# Substitutions in a nanobody designed against HPr

The target was HPr from Desulfovibrionaceae, the phosphocarrier protein of the bacterial phosphotransferase system. The site lay along the edge and face of its β-sheet, flanked by a helix and the N-terminal loop.

Target sequence: MNSQATRHEDSGEPPAVLRHVCVLDEMGLHARPAARLAQEAQKFSADIRLVSGKQEVDAKSILDILTLAVGNGAKVAIKAVGEDAEEAIEHLERLFRNKFQED

Starting nanobody (VHH), 126 residues: QVQLQESGGGLVQAGGSLRLSCAASERIDGNYVIGWFRQGPGKEREFAAAISWDFGFTYYADSVKGRFTISRDNDKNTVYLQMNSLKPDDTAVYYCAAVSATYTVYFNRPKYYDYWGQGTQVTVSS

Co-folded model of the target and the binder:
């Protein structure tokens, strides 16, 4: 990975990374998936947000995640800003894909 | 394959307003992010604003926040950039661009966008 190349493309704005995911859990982002998502998001230094419609919430806060009230089949965007943002988004996307289940 | 065409550029006095349009040649997939970038004289291309097509949420560079508004019209396959309170420093060629967010994207980085328009000139006189 070449960090110098990425700096030439950053016109004073921090890198911001986005990924679209789908809520596959039959019960939606209820308490158990929300807790797992927040716990895993807290492992990263990046500012991580979940976006649904006009709502944008802190992915590291269980209560914030629950305010989205998203159900099965909902499309959600993960937005991350920070040094480990890409790693964070890839990790969290895997959680959505495997329905927040233990590996 | 998506082709993008910007329009609405021109000459405007400082403090004025201008609205740019970016029309897509084909229906835009709901997973796309559409961004506006600009390149001023002697400067590198820089991020101005982006919108997520399906979700409708928006992002702005600090230099334009509060003055520029990005929006979309689903029926016309078009993205707009409303530019208010224009300053001479806003003088640039403005480009619209598109990328699919099915994969992880750096939406404020020009190299991650797959489709680009040819640009429209905006000149703000003092």
């Amino acid at each position: 990975m070449n960090s110098q190349a990425t700096r030439h493309e950053d016109s004073g704005e921090p890198p911001a990374v986005l990924r679209h995911v789908c809520v596959l859990d039959e019960m939606g982002l209820h308490a158990r998936p929300a807790a797992r998502l927040a716990q895993e998001a807290q492992k990263f230094s990046a500012d991580i947000r979940l976006v649904s419609g006009k709502q944008e919430v802190d992915a590291k806060s269980i209560l914030d995640i629950l305010t989205l009230a998203v159900g099965n089949g909902a499309k959600v965007a993960i937005k991350a800003v920070g040094e480990d943002a890409e790693e964070a988004i890839e990790h969290l996307e895997r959680l959505f894909r495997n329905k927040f289940q233990e590996d | 394959q998506v082709q993008l065409q910007e329009s609405g550029g021109g000459l405007v006095q400082a403090g004025g307003s201008l609205r740019l349009s970016c029309a897509a040649s084909e229906r835009i997939d709901g997973n796309y992010v559409i961004g506006w970038f600009r390149q001023g004289p002697g400067k590198e291309r820089e991020f101005a604003a982006a919108i997520s097509w399906d979700f409708g949420f928006t992002y702005y560079a600090d230099s334009v926040k509060g003055r520029f508004t990005i929006s979309r019209d689903n029926d016309k396959n078009t993205v707009y950039l409303q530019m208010n309170s224009l300053k001479p420093d806003d003088t640039a060629v403005y480009y619209c661009a598109a990328v699919s967010a099915t994969y992880t994207v750096y939406f404020n980085r020009p190299k991650y966008y797959d489709y680009w328009g040819q640009g429209t000139q905006v000149t703000v006189s003092s």

All structures and changes in binding described here were computed, and none was measured. Residues are numbered sequentially along each chain, not by an antibody scheme, and substitutions always refer to the binder. Each variant was compared with the baseline, the best design up to that point. The first baseline was the starting nanobody, which could not be placed reliably on the target.

## 1. S52T/T104E

S52T/T104E, when placed in the baseline, shifted predicted binding unfavorably. The pair added a methyl group in CDR2 and a negative charge in CDR3. Neither design had a dependable binding geometry, so no contact could account for the loss, and the pair was dropped.

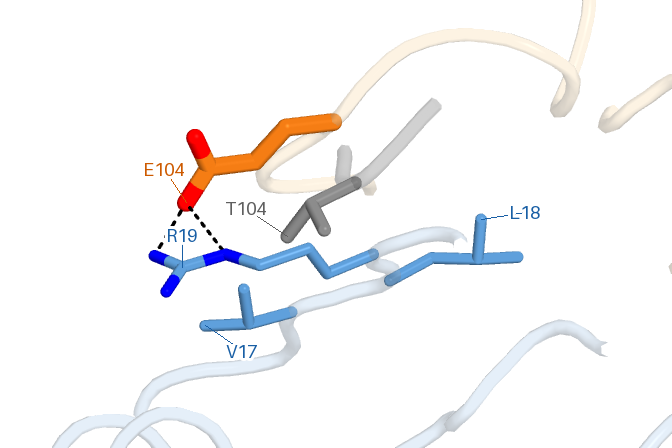
T104E near target V17, L18 and R19, with the old binder laid onto the new pose; in the close-ups, old side chains are gray, new ones orange and target residues blue. Only one of the repeated predictions is pictured each time, with dashes for its possible hydrogen bonds; only those that persist from model to model count as bonds in the text.

## 2. T102E/N108F

For the binder carrying T102E/N108F, modelled association was disfavored relative to the baseline. Two small polar CDR3 residues became an acid and an aromatic ring. The complex remained uncertain, and neither substitution was kept.

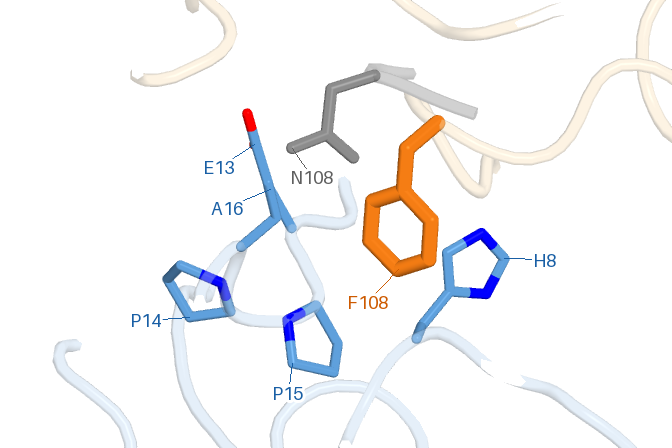
N108F with target H8, E13, P14, P15 and A16.

## 3. S52V/V105L

Given S52V/V105L, the binder was expected to bind worse. Valine removed a hydroxyl from CDR2, and leucine lengthened a hydrophobic side chain in CDR3. The added nonpolar surface yielded no trustworthy pose, and the baseline stood.

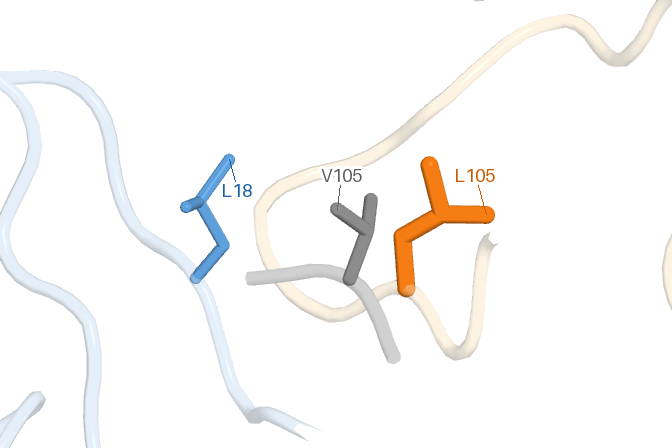
V105L beside target L18.

## 4. Y106L/N108M

Where Y106L/N108M was made, predicted affinity slipped. Both CDR3 side chains lost their polar groups, but with the interface still unresolved, the cost could not be traced to either. The pair was discarded.

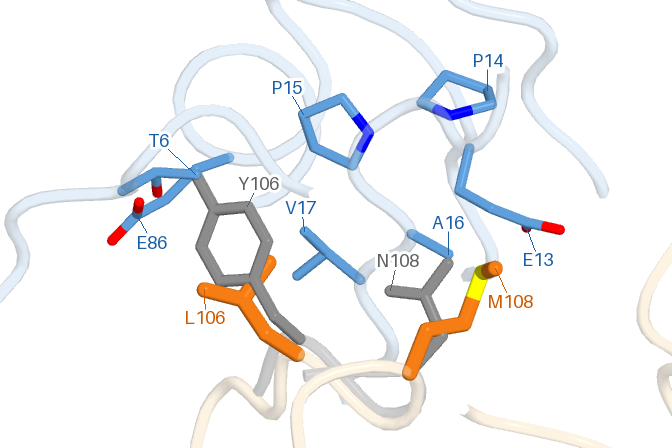
Y106L/N108M with target T6, E13 to V17 and E86.

## 5. Y103L/N108W

Scored Y103L/N108W. Predicted verdict: loss. Again there were no reliable contacts to interpret, and the starting design was retained. Three hydrophobic replacements of binder N108 had now fared worse, suggesting a use for its small amide, although each had come with a second substitution.

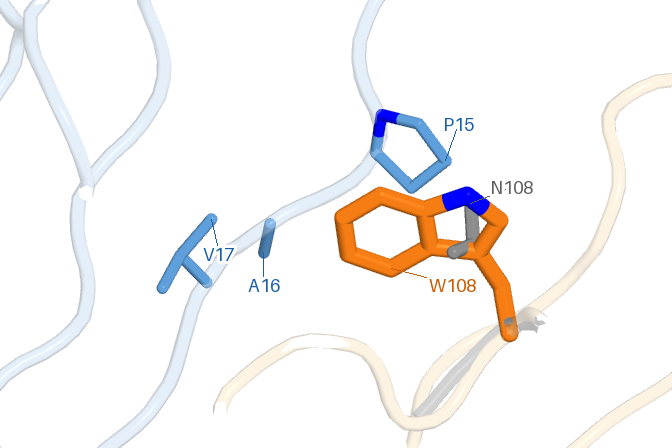
N108W near target P15, A16 and V17, with the old binder laid onto the new pose.

## 6. N31S

Assessed N31S; the binder outperformed the baseline in the prediction. With this shorter polar side chain in CDR1, the nanobody took up a well-defined pose for the first time. S31 itself only grazed target H20, too little to explain the gain, so the effect may have come through loop conformation. N31S was carried forward.

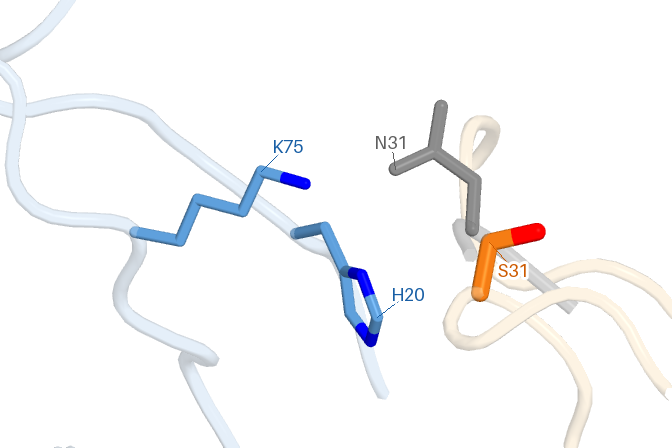
N31S near target H20 and K75.

## 7. F55V

F55V, when introduced into the baseline, left predicted binding about where it was. In CDR2, F55 had rested against target H20, V51, S52, K75, V76 and A77. Valine kept H20 and A77 and added a backbone-to-backbone hydrogen bond with target G53.

In CDR3, A101 lost its contact with target L18, and T102 and N108 lost hydrogen bonds to target R19 and A16, respectively. The new bond and the remaining hydrophobic contact may have offset these losses. F55 stayed in the baseline.

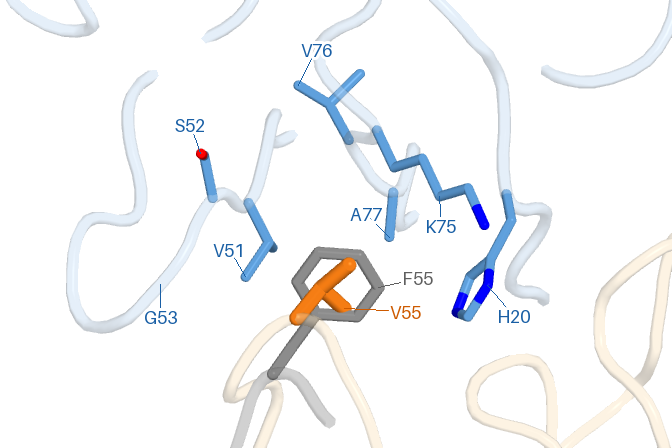
F55V with target H20, V51 to G53 and K75 to A77.

## 8. F57Y/V105W

With F57Y/V105W, computed association was strongly disfavored relative to the baseline. F57 in CDR2 had lain against target L18 and K79. V105 in CDR3 had also touched L18 and hydrogen-bonded to it backbone to backbone.

The variant had no dependable pose. A hydroxyl on the ring or a bulky indole could have crowded the shared surface around target L18, but the two effects were not separated. Both were dropped.

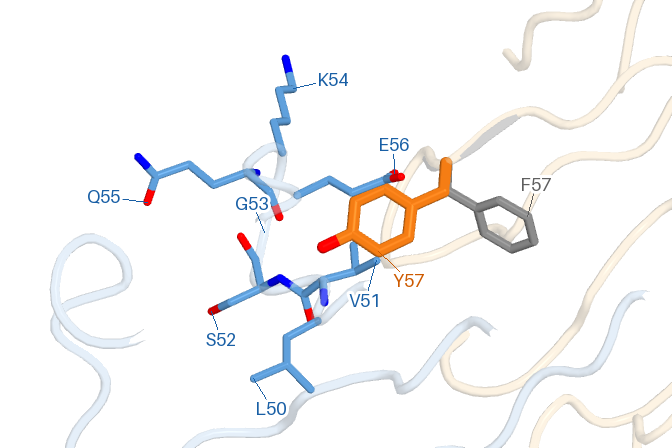
F57Y with target L50 to E56, the variant laid onto the earlier design's pose.

## 9. S31A/F107Y

Once given S31A/F107Y, the binder was predicted to bind worse. S31 had only brushed target H20, whereas F107 in CDR3 had contacted target A16, V17, L18 and K79 and shared a backbone hydrogen bond with A16. The pose became uncertain. Either the hydroxyl removed from CDR1 or the one added to this largely nonpolar contact could have been responsible, and neither change was kept.

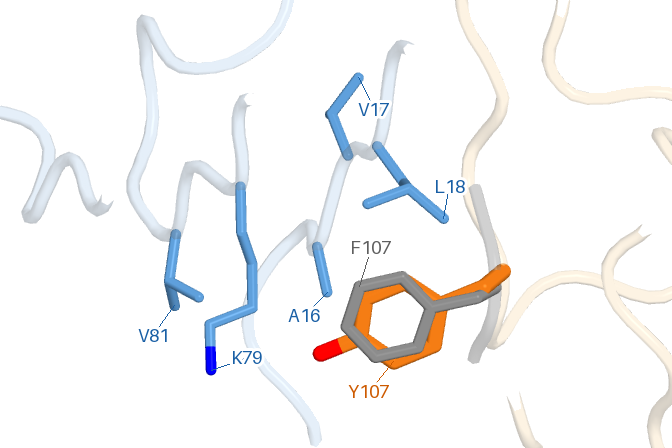
F107Y with target A16, V17, L18, K79 and V81.

## 10. F55L/T104V

Where F55L/T104V was made, modelled affinity fell sharply. Binder F55 had covered the patch around target H20 and A77, while T104 had touched target V17 and I89 and hydrogen-bonded to R19. No reliable complex remained.

Valine resembles threonine in shape but has no hydroxyl to offer an arginine. Since position 55 had tolerated a smaller aliphatic residue, T104V was the likelier culprit, though it was not tested alone. The baseline stood.

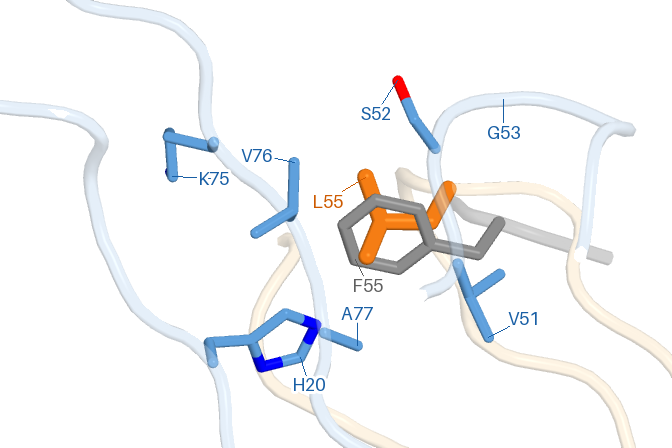
F55L with target H20, V51 to G53 and K75 to A77.

## 11. F107V

Scored F107V. Predicted verdict: large gain. Valine kept the backbone hydrogen bond to target A16 and the contacts with A16 and L18, while giving up those with V17 and K79.

Fewer contacts did not by themselves explain the improvement. β-Branched valine favors an extended backbone, so it may have helped CDR3 pair with the target strand, with less bulk to accommodate than an aromatic ring. F107V joined the baseline.

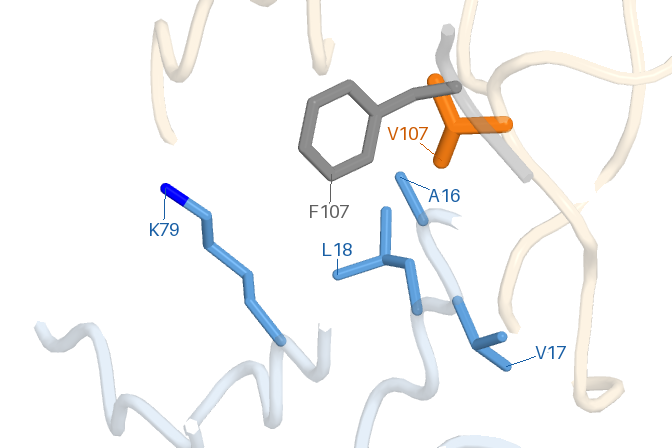
F107V with target A16, V17, L18 and K79.

## 12. G30S/D54S

Assessed G30S/D54S; the binder was computed to outperform the baseline. In CDR1, G30 had only skimmed target H20, and serine now hydrogen-bonded to target K75. In CDR2, D54 had made no lasting contact, and its replacement lightly touched target H20. Binder Y59 also came to rest against target K79.

The new hydrogen bond and wider contact plausibly helped, but the credit could not be divided between the substitutions. Both were carried forward.

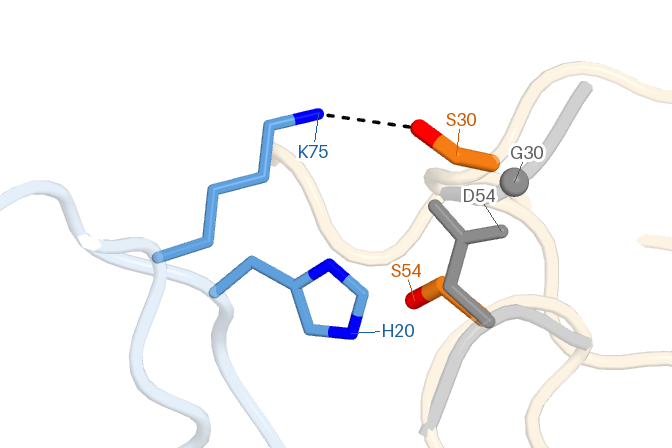
G30S/D54S near target H20 and K75.

## 13. S54E/Y106T

S54E/Y106T, when placed in the baseline, shifted predicted binding favorably. E54 retained the light touch on target H20 and just reached K75, without forming a salt bridge. Y106 in CDR3 had contacted target P15, V17 and E86 and hydrogen-bonded to E86; threonine kept only P15. Binder F55 gained contact with target S52, while binder S30 lost its bond to K75.

These contacts offered no clear explanation. An acid near a lysine might have helped, as might another β-branched residue in the extended part of CDR3. Both substitutions were kept.

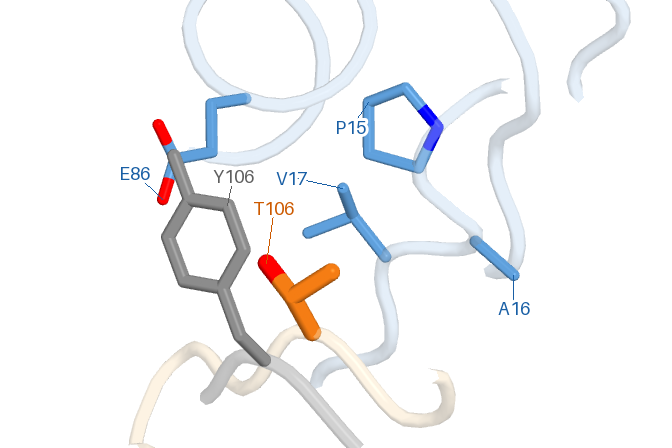
Y106T with target P15, A16, V17 and E86.

## 14. F55G

For the binder carrying F55G, predicted association was heavily disfavored relative to the baseline. The ring had spanned target H20, V51 to G53 and K75 to A77, whereas glycine made only glancing contact with V51 and G53. Binder F57, Y59 and D62 also lost contacts with target A77, K79 and E13, respectively.

New contacts from binder T104 to target I89, and from T106 to target V17 and E86, did not compensate. Alongside the neutral valine result, this suggested that position 55 needed some hydrophobic bulk, though not necessarily a ring. F55 was retained.

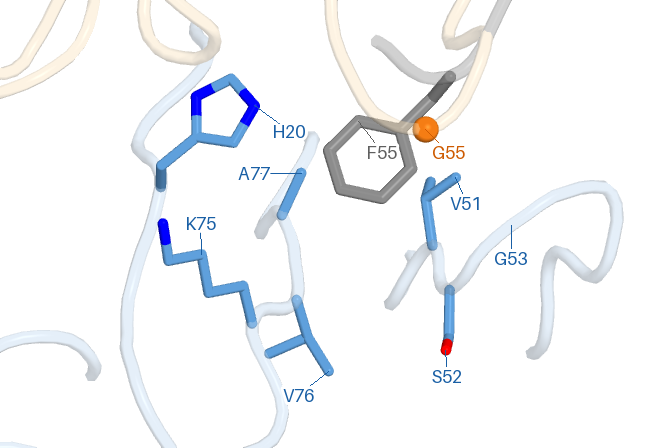
F55G with target H20, V51 to G53 and K75 to A77.

## 15. A101P

Given A101P, the binder was expected to bind far worse. A101 in CDR3 had touched target L18 and H20 and formed a backbone-to-backbone hydrogen bond with H20. Proline kept only the side-on contact with H20. Binder V105 also lost contact with target L18, and F55 with target S52, although T106 gained a hydrogen bond to target E86 and V107 a contact with A16.

Proline has no amide hydrogen and restricts the backbone, which probably disrupted pairing with the target strand. It was dropped.

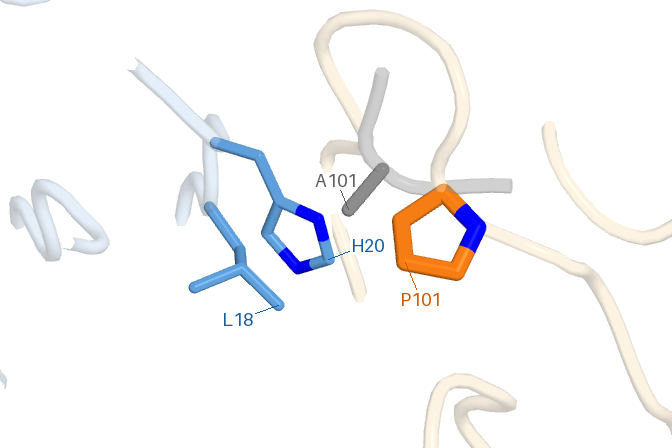
A101P with target L18 and H20.

## 16. S30D

Where S30D was made, predicted affinity was essentially preserved. Serine had only brushed target H20 and K75, while aspartate formed a salt bridge with K75. At the rim of an interface, the cost of stripping water from two charges can cancel their attraction, which may have happened here. S30 was kept.

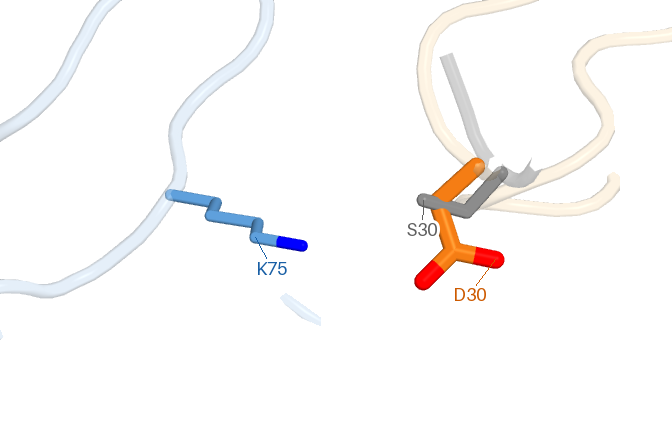
S30D beside target K75.

## The resulting design

The best design was variant 13, carrying G30S/N31S/D54E/Y106T/F107V relative to the start. It had a confidently modelled interface and was predicted to bind far better than the starting nanobody.

Final sequence: QVQLQESGGGLVQAGGSLRLSCAASERIDSSYVIGWFRQGPGKEREFAAAISWEFGFTYYADSVKGRFTISRDNDKNTVYLQMNSLKPDDTAVYYCAAVSATYTVTVNRPKYYDYWGQGTQVTVSS

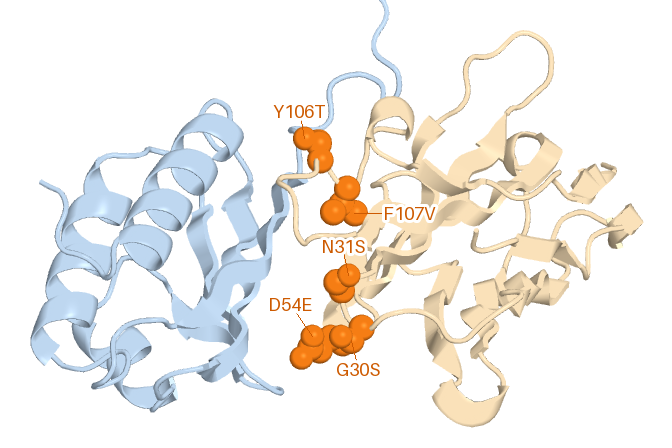
The whole final complex, with the target pale blue, the binder pale orange and side chains that differ from the start as orange spheres.

## What the predictions favored

The predictions favored an extended CDR3 running along the target's A16 to H20 strand, with backbone hydrogen bonds from binder A101 to H20, V105 to L18 and V107 to A16. Compact side chains suited this stretch, most clearly valine at 107. Polar binder residues held its flanks: T102 bonded to target R19, T104 to R19 and E90, and N108 to the backbone of P14 and A16. Binder R109 formed a salt bridge with target D10, though that position was never varied.

On the sheet face, the modelled interface relied on CDR2. F55 covered the patch around target H20 and A77, F57 met target L18, V51, A77 and K79, and Y59 met A16 and K79. In CDR1, serine was favored over asparagine at 31, while a salt bridge from position 30 brought no predicted benefit.

The clearest things to avoid were proline at binder position 101 and glycine at 55. Paired substitutions also argued, less directly, against enlarging F57 or V105, replacing the hydroxyl of T104, and making N108 hydrophobic.